Fitting a nanobody to a bacterial response regulator

The site on this bacterial response regulator poses a mixed chemical problem. Its helices and loops set greasy side chains beside polar and charged ones, so a binder must cover hydrocarbon without stranding groups that would rather be in water.

Target sequence: MSKILIIEDERDIEELLRFFLEDSGYEVAVARDGLEGITAFQKDRYDLILLDIMLPKIDGFAVCELIRKESNIPVIMTGKKERMKSGCWPAI

Starting nanobody: EVQLQASGGGLVQAGGSLRLSCAASRSIFSSAVMGWYRQAPGKQRELVASILSTGTLLYPDSVKGRFAISRDNAENTVYLQMNSLKPEDTAVYYCNTILDIDEEFWGQGTQVTVSS

Computed backbone of the complex, before any changes:
Amino acid sequence: MSKILIIEDERDIEELLRFFLEDSGYEVAVARDGLEGITAFQKDRYDLILLDIMLPKIDGFAVCELIRKESNIPVIMTGKKERMKSGCWPAI
Amino acid sequence: EVQLQASGGGLVQAGGSLRLSCAASRSIFSSAVMGWYRQAPGKQRELVASILSTGTLLYPDSVKGRFAISRDNAENTVYLQMNSLKPEDTAVYYCNTILDIDEEFWGQGTQVTVSS
């Protein structure tokens, strides 16, 4: 079963993402800030990371940079539609 | 559960130094993320230093080059060395540890006051 890490501080958005992913058969873990997300990433293996840009403590760009020092796991940056597309997405 | 006790705060003149200590009630393993935060009156609590389980150090620009976080796993203690202190560094400082998702623990704060 593929495991997905959601790093998202807004509960309504997190609950929506979790619902769709679990309904699709994925195992989901949720971290609510950038440092909790890094902790989760370092303690377990994930097949995909959904990463919000606007996070407490450290933002999503900082989290992405830290993840890329150690891993090529696909990371999809989420956020407002006016935000830049991140190079953190391996996209394919 | 982990109990954290922050200490080492006090009154210091601008340009001075302080070293904060954060003692943990039990062993904090290398997999933990440790952090120092501060909150000034009327402001939100903000991160000022973090040490990741990998040993990577993180600082916001406001303190980079002036503050240094370190840990001593044998003593179950995390430190914050604060140099070149400025009046805007005046705040209550809190230490924190994150062991896993939903396993975040906070210490009680220690007051740092930097006089001009």
């Amino acid at each position: 079963m593929s495991k997905i890490l959601i790093i998202e501080d807004e509960r309504d958005i997190e609950e929506l993402l979790r619902f769709f992913l679990e309904d699709s058969g994925y195992e989901v873990a949720v971290a609510r800030d950038g440092l909790e997300g890094i902790t989760a990433f370092q303690k377990d293996r994930y097949d995909l990371i959904l990463l919000d840009i606007m996070l407490p403590k450290i933002d999503g760009f900082a989290v992405c940079e830290l993840i890329r020092k150690e891993s090529n796991i696909p990371v999809i940056m989420t956020g407002k539609k006016e935000r830049m597309k991140s190079g953190c997405w391996p996209a394919i | 559960e982990v109990q954290l006790q922050a200490s080492g705060g006090g009154l210091v003149q601008a340009g001075g130094s302080l070293r904060l200590s954060c003692a943990a009630s039990r062993s904090i393993f290398s997999s933990a993320v440790m952090g120092w935060y501060r909150q000034a009156p009327g402001k939100q609590r903000e991160l000022v230093a973090s040490i990741l389980s990998t040993g990577t150090l993180l600082y916001p620009d406001s303190v980079k080059g002036r503050f240094a976080i370190s840990r001593d796993n044998a003593e179950n203690t995390v430190y914050l060395q604060m140099n070149s202190l400025k009046p805007e560094d005046t705040a209550v400082y809190y230490c924190n540890t994150i062991l896993d998702i939903d396993e975040e623990f906070w210490g009680q704060g220690t007051q740092v006051t930097v006089s001009s």

All structures and binding outcomes here are computed, not measured. Numbering runs sequentially along each chain rather than by an antibody scheme. Target residues are marked as such, and all others are the nanobody's. Each mutant is built on the best design so far, the incumbent, and compared with it.

What follows from Ser50 to Asn, Thr54 to Ile, Ile98 to Thr and Asp102 to Tyr? In CDR2, Ser50 grazes target Leu35, and Thr54 target Gln42 and Glu70. In CDR3, Ile98 packs against target Leu35, Glu36 and Thr39, while Asp102 makes a backbone hydrogen bond to that like-charged glutamate.

Prediction: binding is much weaker. No reliable complex emerges, and the four replacements cannot be judged separately.

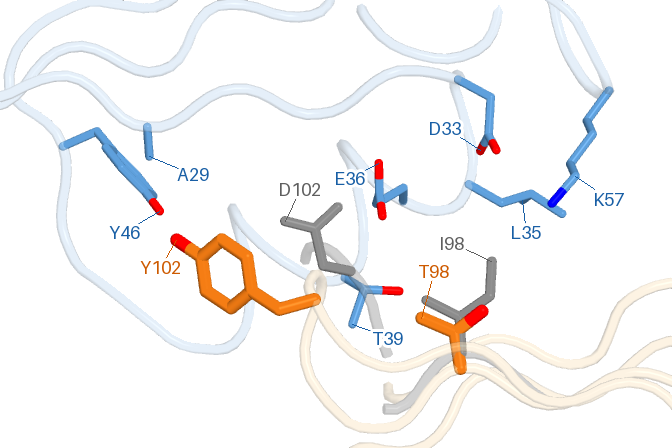
Ile98 to Thr and Asp102 to Tyr, overlaid on the incumbent's pose near target Leu35, Glu36 and Thr39, with old side chains gray, new ones orange and the target blue. Throughout, dashed lines are the polar contacts of just the one model drawn; the description keeps to bonds found in a majority of the models.

What about Ile98 to Ser alone, changing the side chain that lies against target Leu35, Glu36 and Thr39?

Prediction: a large loss, with no dependable pose. Serine is small and polar, so the interface probably relies on isoleucine's hydrocarbon bulk to cover this stretch of helix.

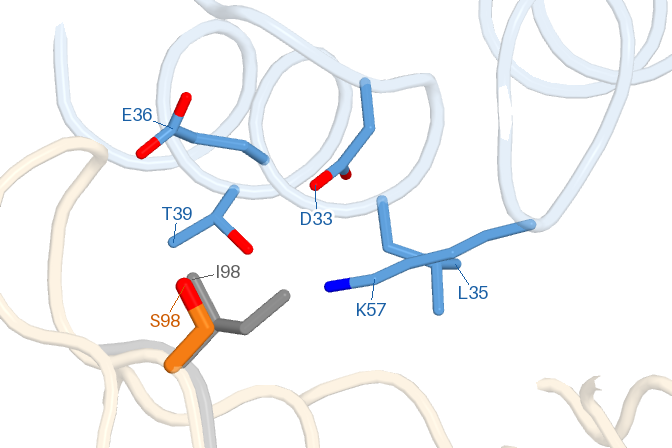
Ile98 to Ser, overlaid on the incumbent's pose near target Leu35, Glu36 and Thr39.

How does Leu52 to Phe fare? This CDR2 leucine rests on target Ile38 and Leu66.

Prediction: the mutant comes out behind, and its placement is uncertain. Phenylalanine keeps the hydrophobic character, but its rigid ring may be too large for the space.

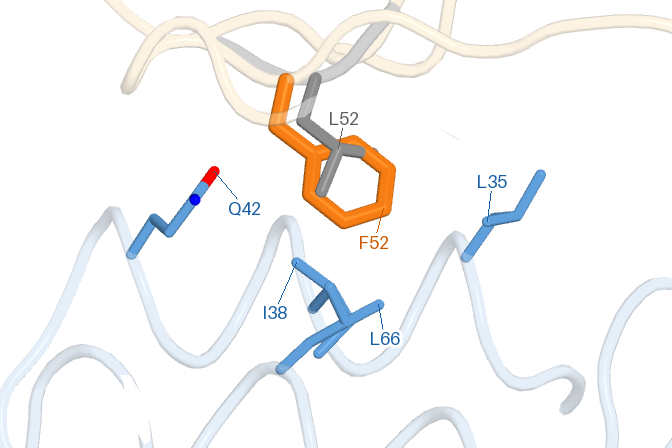
Leu52 to Phe beside target Ile38 and Leu66.

What do Val33 to Thr and Leu99 to Val do together? Val33, in CDR1, packs on target Thr39, while Leu99, in CDR3, only brushes target Thr39 and Lys43.

Prediction: binding is stronger, and this mutant becomes the incumbent. Thr33 hydrogen-bonds to target Thr39, while Val99 remains peripheral. Threonine adds a hydroxyl within valine's shape, a plausible source of the gain, though neither replacement is tested alone.

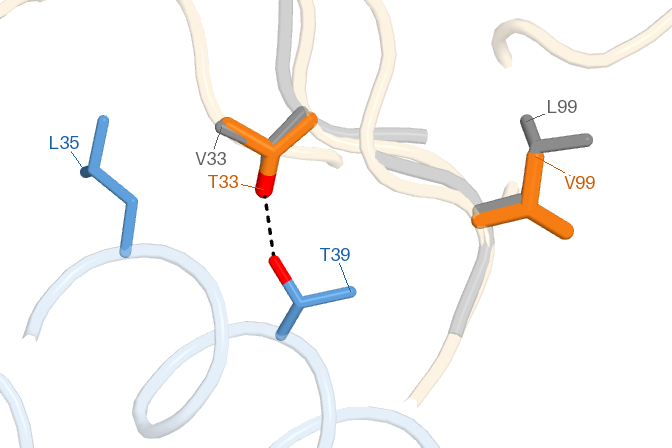
Val33 to Thr and Leu99 to Val, with target Leu35 and Thr39.

What happens with Ser50 to Asn and Thr54 to Asn? The serine lightly touches target Leu35, and the threonine target Gln42 and Glu70.

Prediction: the pair is strongly deleterious, leaving no credible pose. Either amide might crowd the interface or lack a hydrogen-bonding partner.

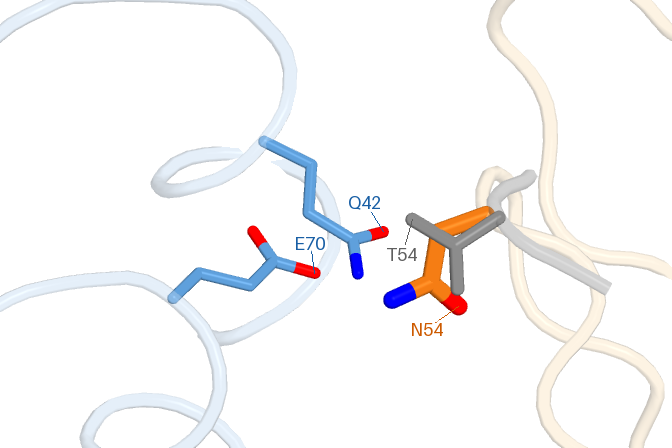
Thr54 to Asn, overlaid on the incumbent's pose near target Gln42 and Glu70.

How do Thr56 to Ser, Asp100 to Glu, Ile101 to Leu and Glu104 to Arg compare? Thr56 skims target Leu66, Asp100 packs on target Lys43, and Ile101 on target Ala29, Val30 and Ala40. Glu104 forms a salt bridge with target Lys57 but also lies near target Asp33.

Prediction: the mutant falls far behind and cannot be placed reliably. Three replacements are conservative, so suspicion falls on the charge reversal facing target Lys57, although it is not isolated.

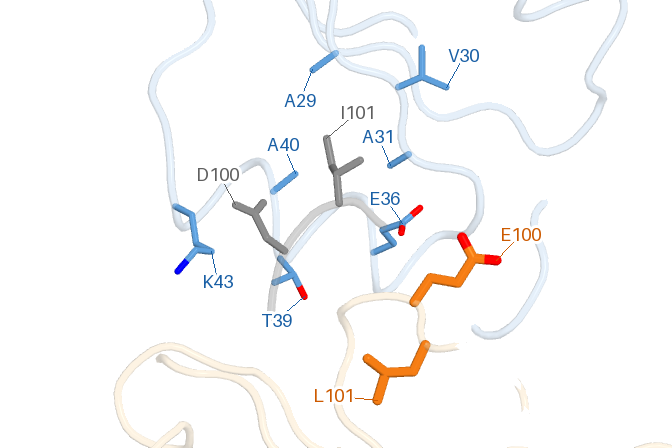
Ile101 to Leu and Asp100 to Glu, overlaid on the incumbent's pose near target Val30, Ala40 and Lys43.

What is the effect of Ser50 to Leu, where the serine just reaches target Leu35?

Prediction: binding is much weaker. Leu50 packs on target Ile58 and the nanobody shifts. Leu47 trades target Leu35 for Ile58, and Thr54 bonds to target Glu70, but Thr33 loses its hydrogen bond and Leu58 leaves target Ile58. The extra bulk seems to push the nanobody out of register.

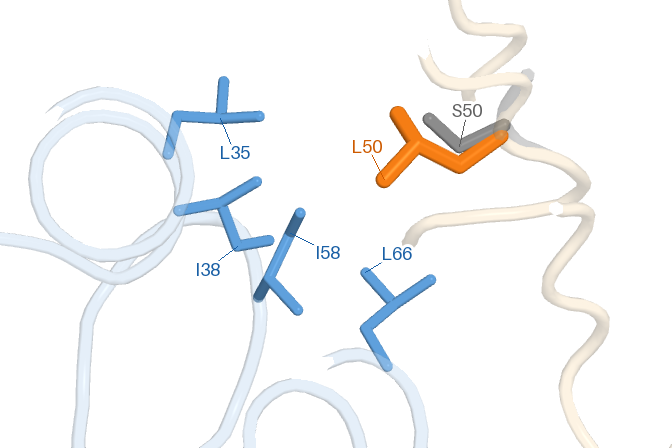
Ser50 to Leu among target Leu35, Ile38 and Ile58, with the old binder laid onto the new pose.

What comes of Phe29 to Ser, Thr33 to Val, Val99 to Leu and Asp102 to Gly? Phe29 has no lasting target contact, and Val99 grazes target Thr39 and Lys43. Thr33 hydrogen-bonds to target Thr39, and the Asp102 backbone to target Glu36.

Prediction: a large loss. The pose moves, Val33 settles on target Ile38, and both hydrogen bonds disappear. Despite new contacts elsewhere, Leu47, Leu58 and Ile98 each lose a packing partner. Undoing the earlier pair of replacements may contribute.

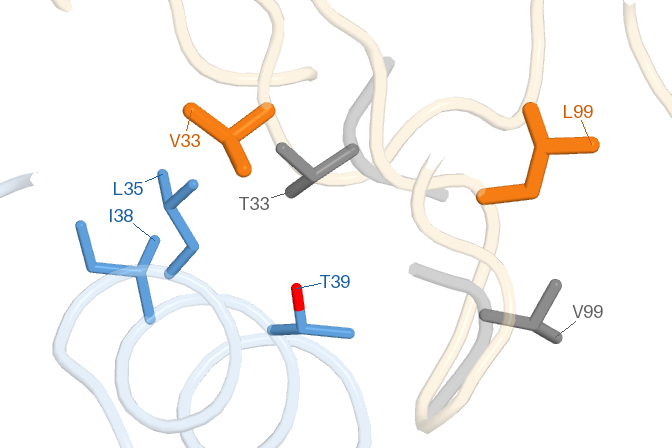
Thr33 to Val and Val99 to Leu, with target Leu35, Ile38 and Thr39.

Where do Ser50 to Pro, Leu58 to Pro, Ile101 to Thr and Asp102 to Ala lead? Ser50 brushes target Leu35, Leu58 covers target Ile58 and Leu66, Ile101 covers target Ala29, Val30 and Ala40, and Asp102 bonds to target Glu36.

Prediction: this set comes out far behind, without a trustworthy pose. Prolines may distort the strands around CDR2, and two hydrophobic side chains shrink at once.

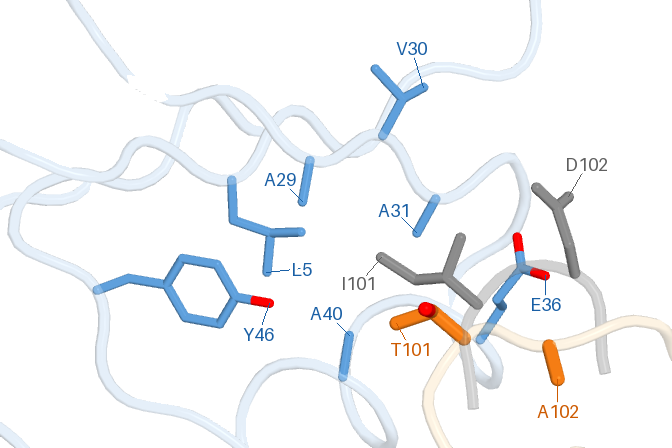
Ile101 to Thr and Asp102 to Ala, overlaid on the incumbent's pose near target Val30, Glu36 and Ala40.

What about Ser31 to Asp, Thr33 to Val, Thr54 to Ser and Val99 to Leu? Thr33 bonds to target Thr39. Ser31 and Val99 lightly touch target Thr39 and Lys43, and Thr54 target Gln42 and Glu70.

Prediction: the combination is strongly deleterious. Val33 packs on target Leu35, the other three remain marginal, and Ile101 picks up target Glu36. Losing the Thr33 hydroxyl again accompanies a loss, which supports its importance without proving it.

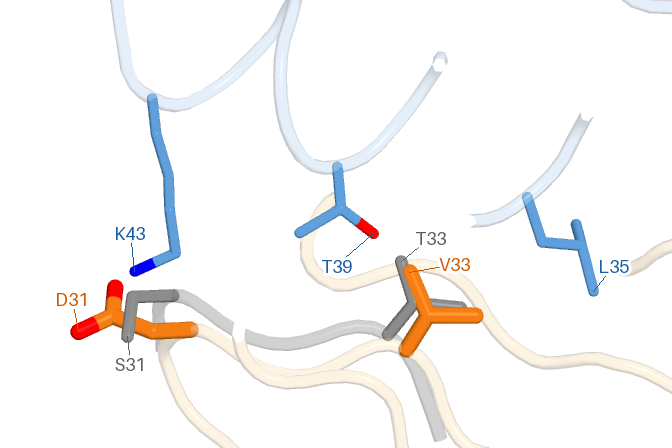
Ser31 to Asp and Thr33 to Val, with target Leu35, Thr39 and Lys43.

How does Leu52 to Val change matters, given the leucine's contacts with target Ile38 and Leu66?

Prediction: a gain, and Val52 is carried forward. It keeps target Ile38, while Thr56 takes over target Leu66 from residues 52 and 58, and Thr33 reaches target Leu35. With valine ahead of leucine and phenylalanine behind, a compact side chain probably lets its neighbors seat better.

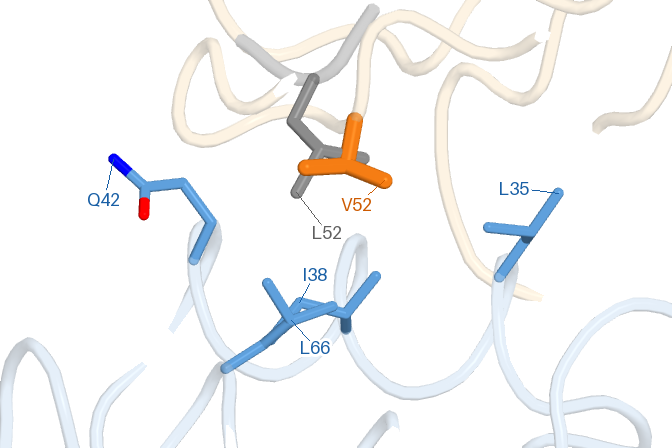
Leu52 to Val beside target Leu35, Ile38 and Leu66.

What results from Ser53 to Met, Thr54 to Ser, Asn96 to Asp and Asp102 to Gly? Ser53 bonds to the backbone of target Ile38 and packs on target Thr39 and Gln42. Thr54 rests on target Glu70, Asn96 grazes target Lys57, and Asp102 bonds through its backbone to target Glu36.

Prediction: this mutant comes out ahead and is the new incumbent. Met53 packs along target Gln42 and Lys43, and both its backbone and Ser54 hydrogen-bond to that glutamine. Asp96 forms a salt bridge with target Lys57, and Gly102 keeps the backbone bond without the like charge. Ser50 now packs on target Leu35, and Leu58 regains target Leu66. Better charge matching and packing may both help, but the credit cannot be divided.

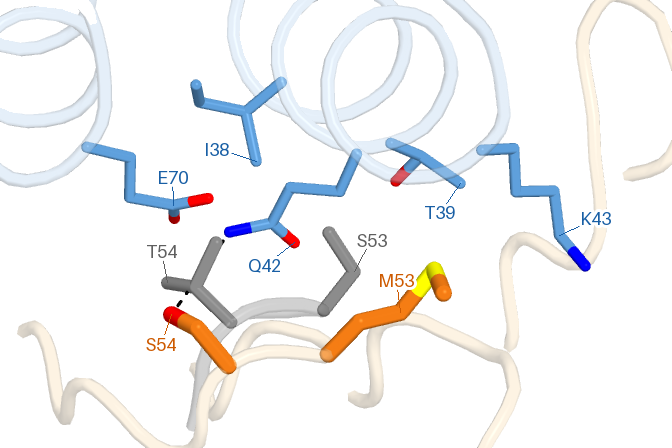
Ser53 to Met and Thr54 to Ser, with target Gln42, Lys43 and Glu70.

How do Met53 to Lys, Ser54 to Glu, Asp100 to Gln and Ile101 to Tyr fare? Met53 and Ser54 engage target Gln42, Met53 and Asp100 lie against target Lys43, and Ile101 sits on target Val30 and Ala40.

Prediction: binding is far weaker, with no convincing pose. Lys53 could be repelled by target Lys43, and tyrosine may overfill the isoleucine's place.

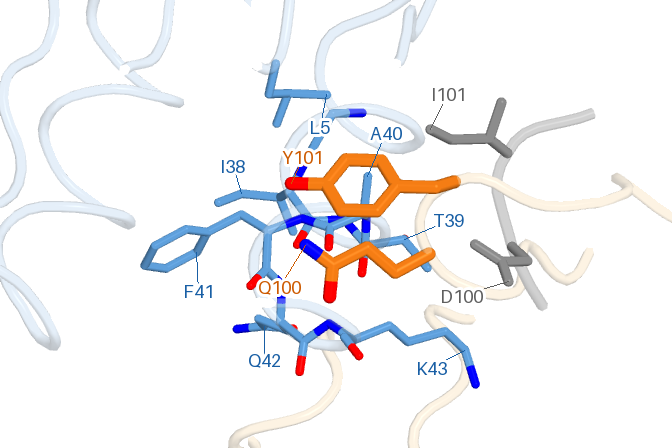
Ile101 to Tyr and Asp100 to Gln, overlaid on the incumbent's pose near target Ala40 and Lys43.

What does Ser31 to Asp do alone? The serine's backbone now hydrogen-bonds to target Lys43.

Prediction: the replacement is neutral, so the incumbent stays. Asp31 keeps the bond, as suits a contact that needs no particular side chain.

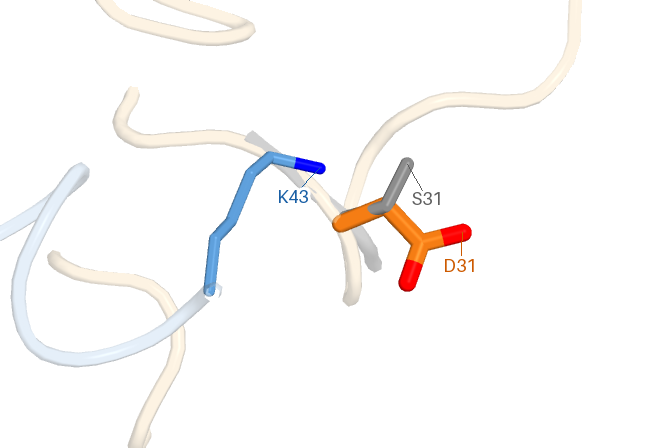
Ser31 to Asp beside target Lys43.

And Ser31 to Asp with Asp100 to Ser? Both original residues contact target Lys43, by a backbone bond and by packing respectively.

Prediction: essentially no change, and neither is kept. Asp31 adds a salt bridge to the lysine, while Ser100 barely reaches it. The effects may cancel, or both may be small.

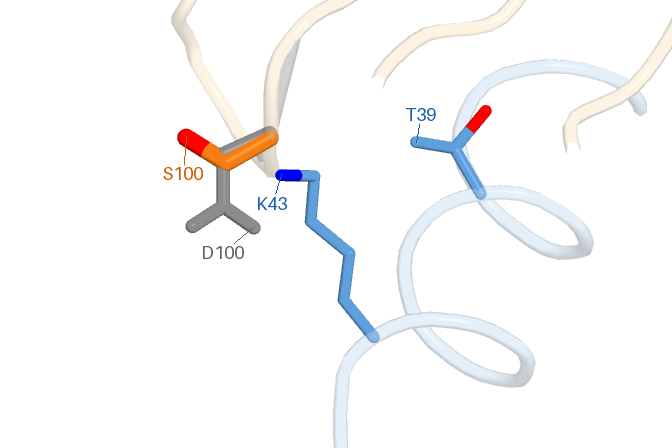
Asp100 to Ser, with target Thr39 and Lys43.

What about Ala32 to Ser, at a CDR1 position with no persistent target contact?

Prediction: the mutant comes out level and is set aside. Ser32 finds no steady partner either, which probably explains the indifference.

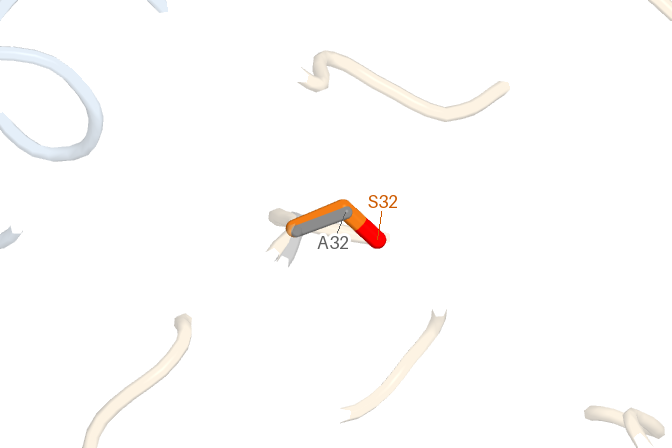
Ala32 to Ser, with no target residue near enough to draw.

What does Ser31 to Glu do, where the backbone bonds to target Lys43?

Prediction: binding is about the same, and serine stays. The backbone bond persists, and the longer acid forms no salt bridge.

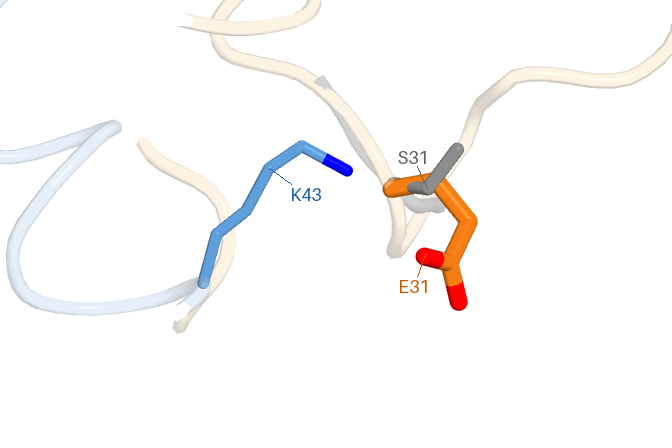
Ser31 to Glu beside target Lys43.

What follows from Ser50 to Tyr, Val52 to Met, Asp100 to Gly and Gly102 to Leu? Ser50 packs on target Leu35, Val52 on target Ile38 and Gln42, and Asp100 on target Lys43, while Gly102 bonds to target Glu36.

Prediction: a large loss, with no reliable complex. Crowding at positions 50 and 52 would fit the earlier single replacements, though the CDR3 changes may contribute.

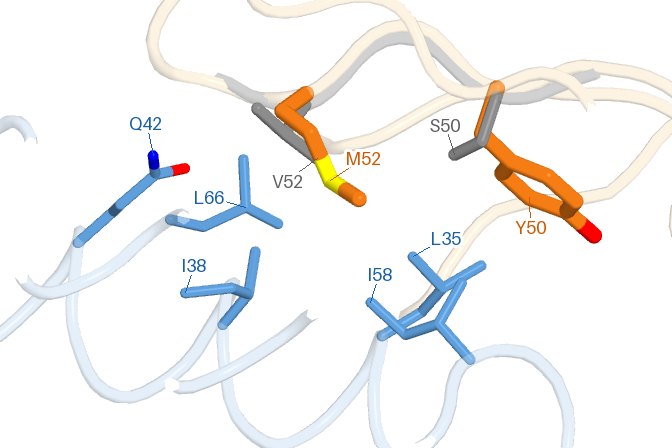
Val52 to Met and Ser50 to Tyr, overlaid on the incumbent's pose near target Leu35, Ile38 and Ile58.

The best design therefore carries Val33 to Thr, Leu52 to Val, Ser53 to Met, Thr54 to Ser, Asn96 to Asp, Leu99 to Val and Asp102 to Gly. Its predicted binding is much stronger than the starting nanobody's, and its interface is modelled with confidence.

Final nanobody: EVQLQASGGGLVQAGGSLRLSCAASRSIFSSATMGWYRQAPGKQRELVASIVMSGTLLYPDSVKGRFAISRDNAENTVYLQMNSLKPEDTAVYYCDTIVDIGEEFWGQGTQVTVSS

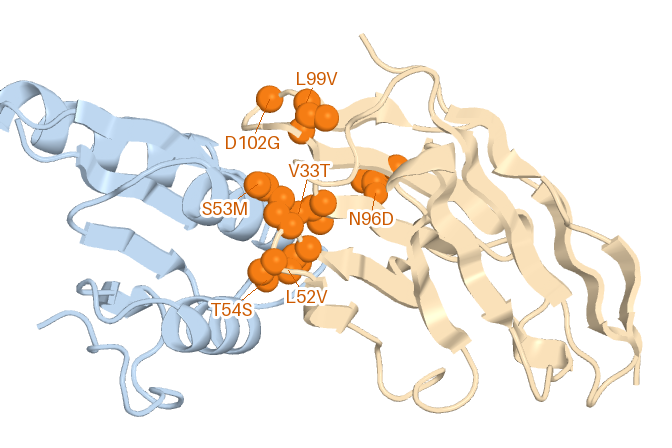
The final complex, with the target pale blue, the nanobody pale orange and side chains that differ from the start as orange spheres.

The predictions favor a close-fitting hydrophobic center: Ile98 and Leu47 on target Leu35, compact Val52 on target Ile38, and a small Ser50. Leu58 covers target Ile58 and Leu66, and Ile101 covers target Val30 and Ala40. The evidence is firmest at positions 50, 52 and 98, where single replacements are tested.

Around that center, the predictions favor matched polar partners, on evidence from grouped replacements: a hydroxyl at 33 for target Thr39, Met53 and Ser54 against target Gln42, acids at 96 and 104 for target Lys57, and an uncharged residue 102 whose backbone bonds to target Glu36. Positions 31 and 32 tolerate the changes tried there alone. They weigh against bulk at 50 or 52, a small polar residue at 98 and, less certainly, positive charge facing the target's lysines.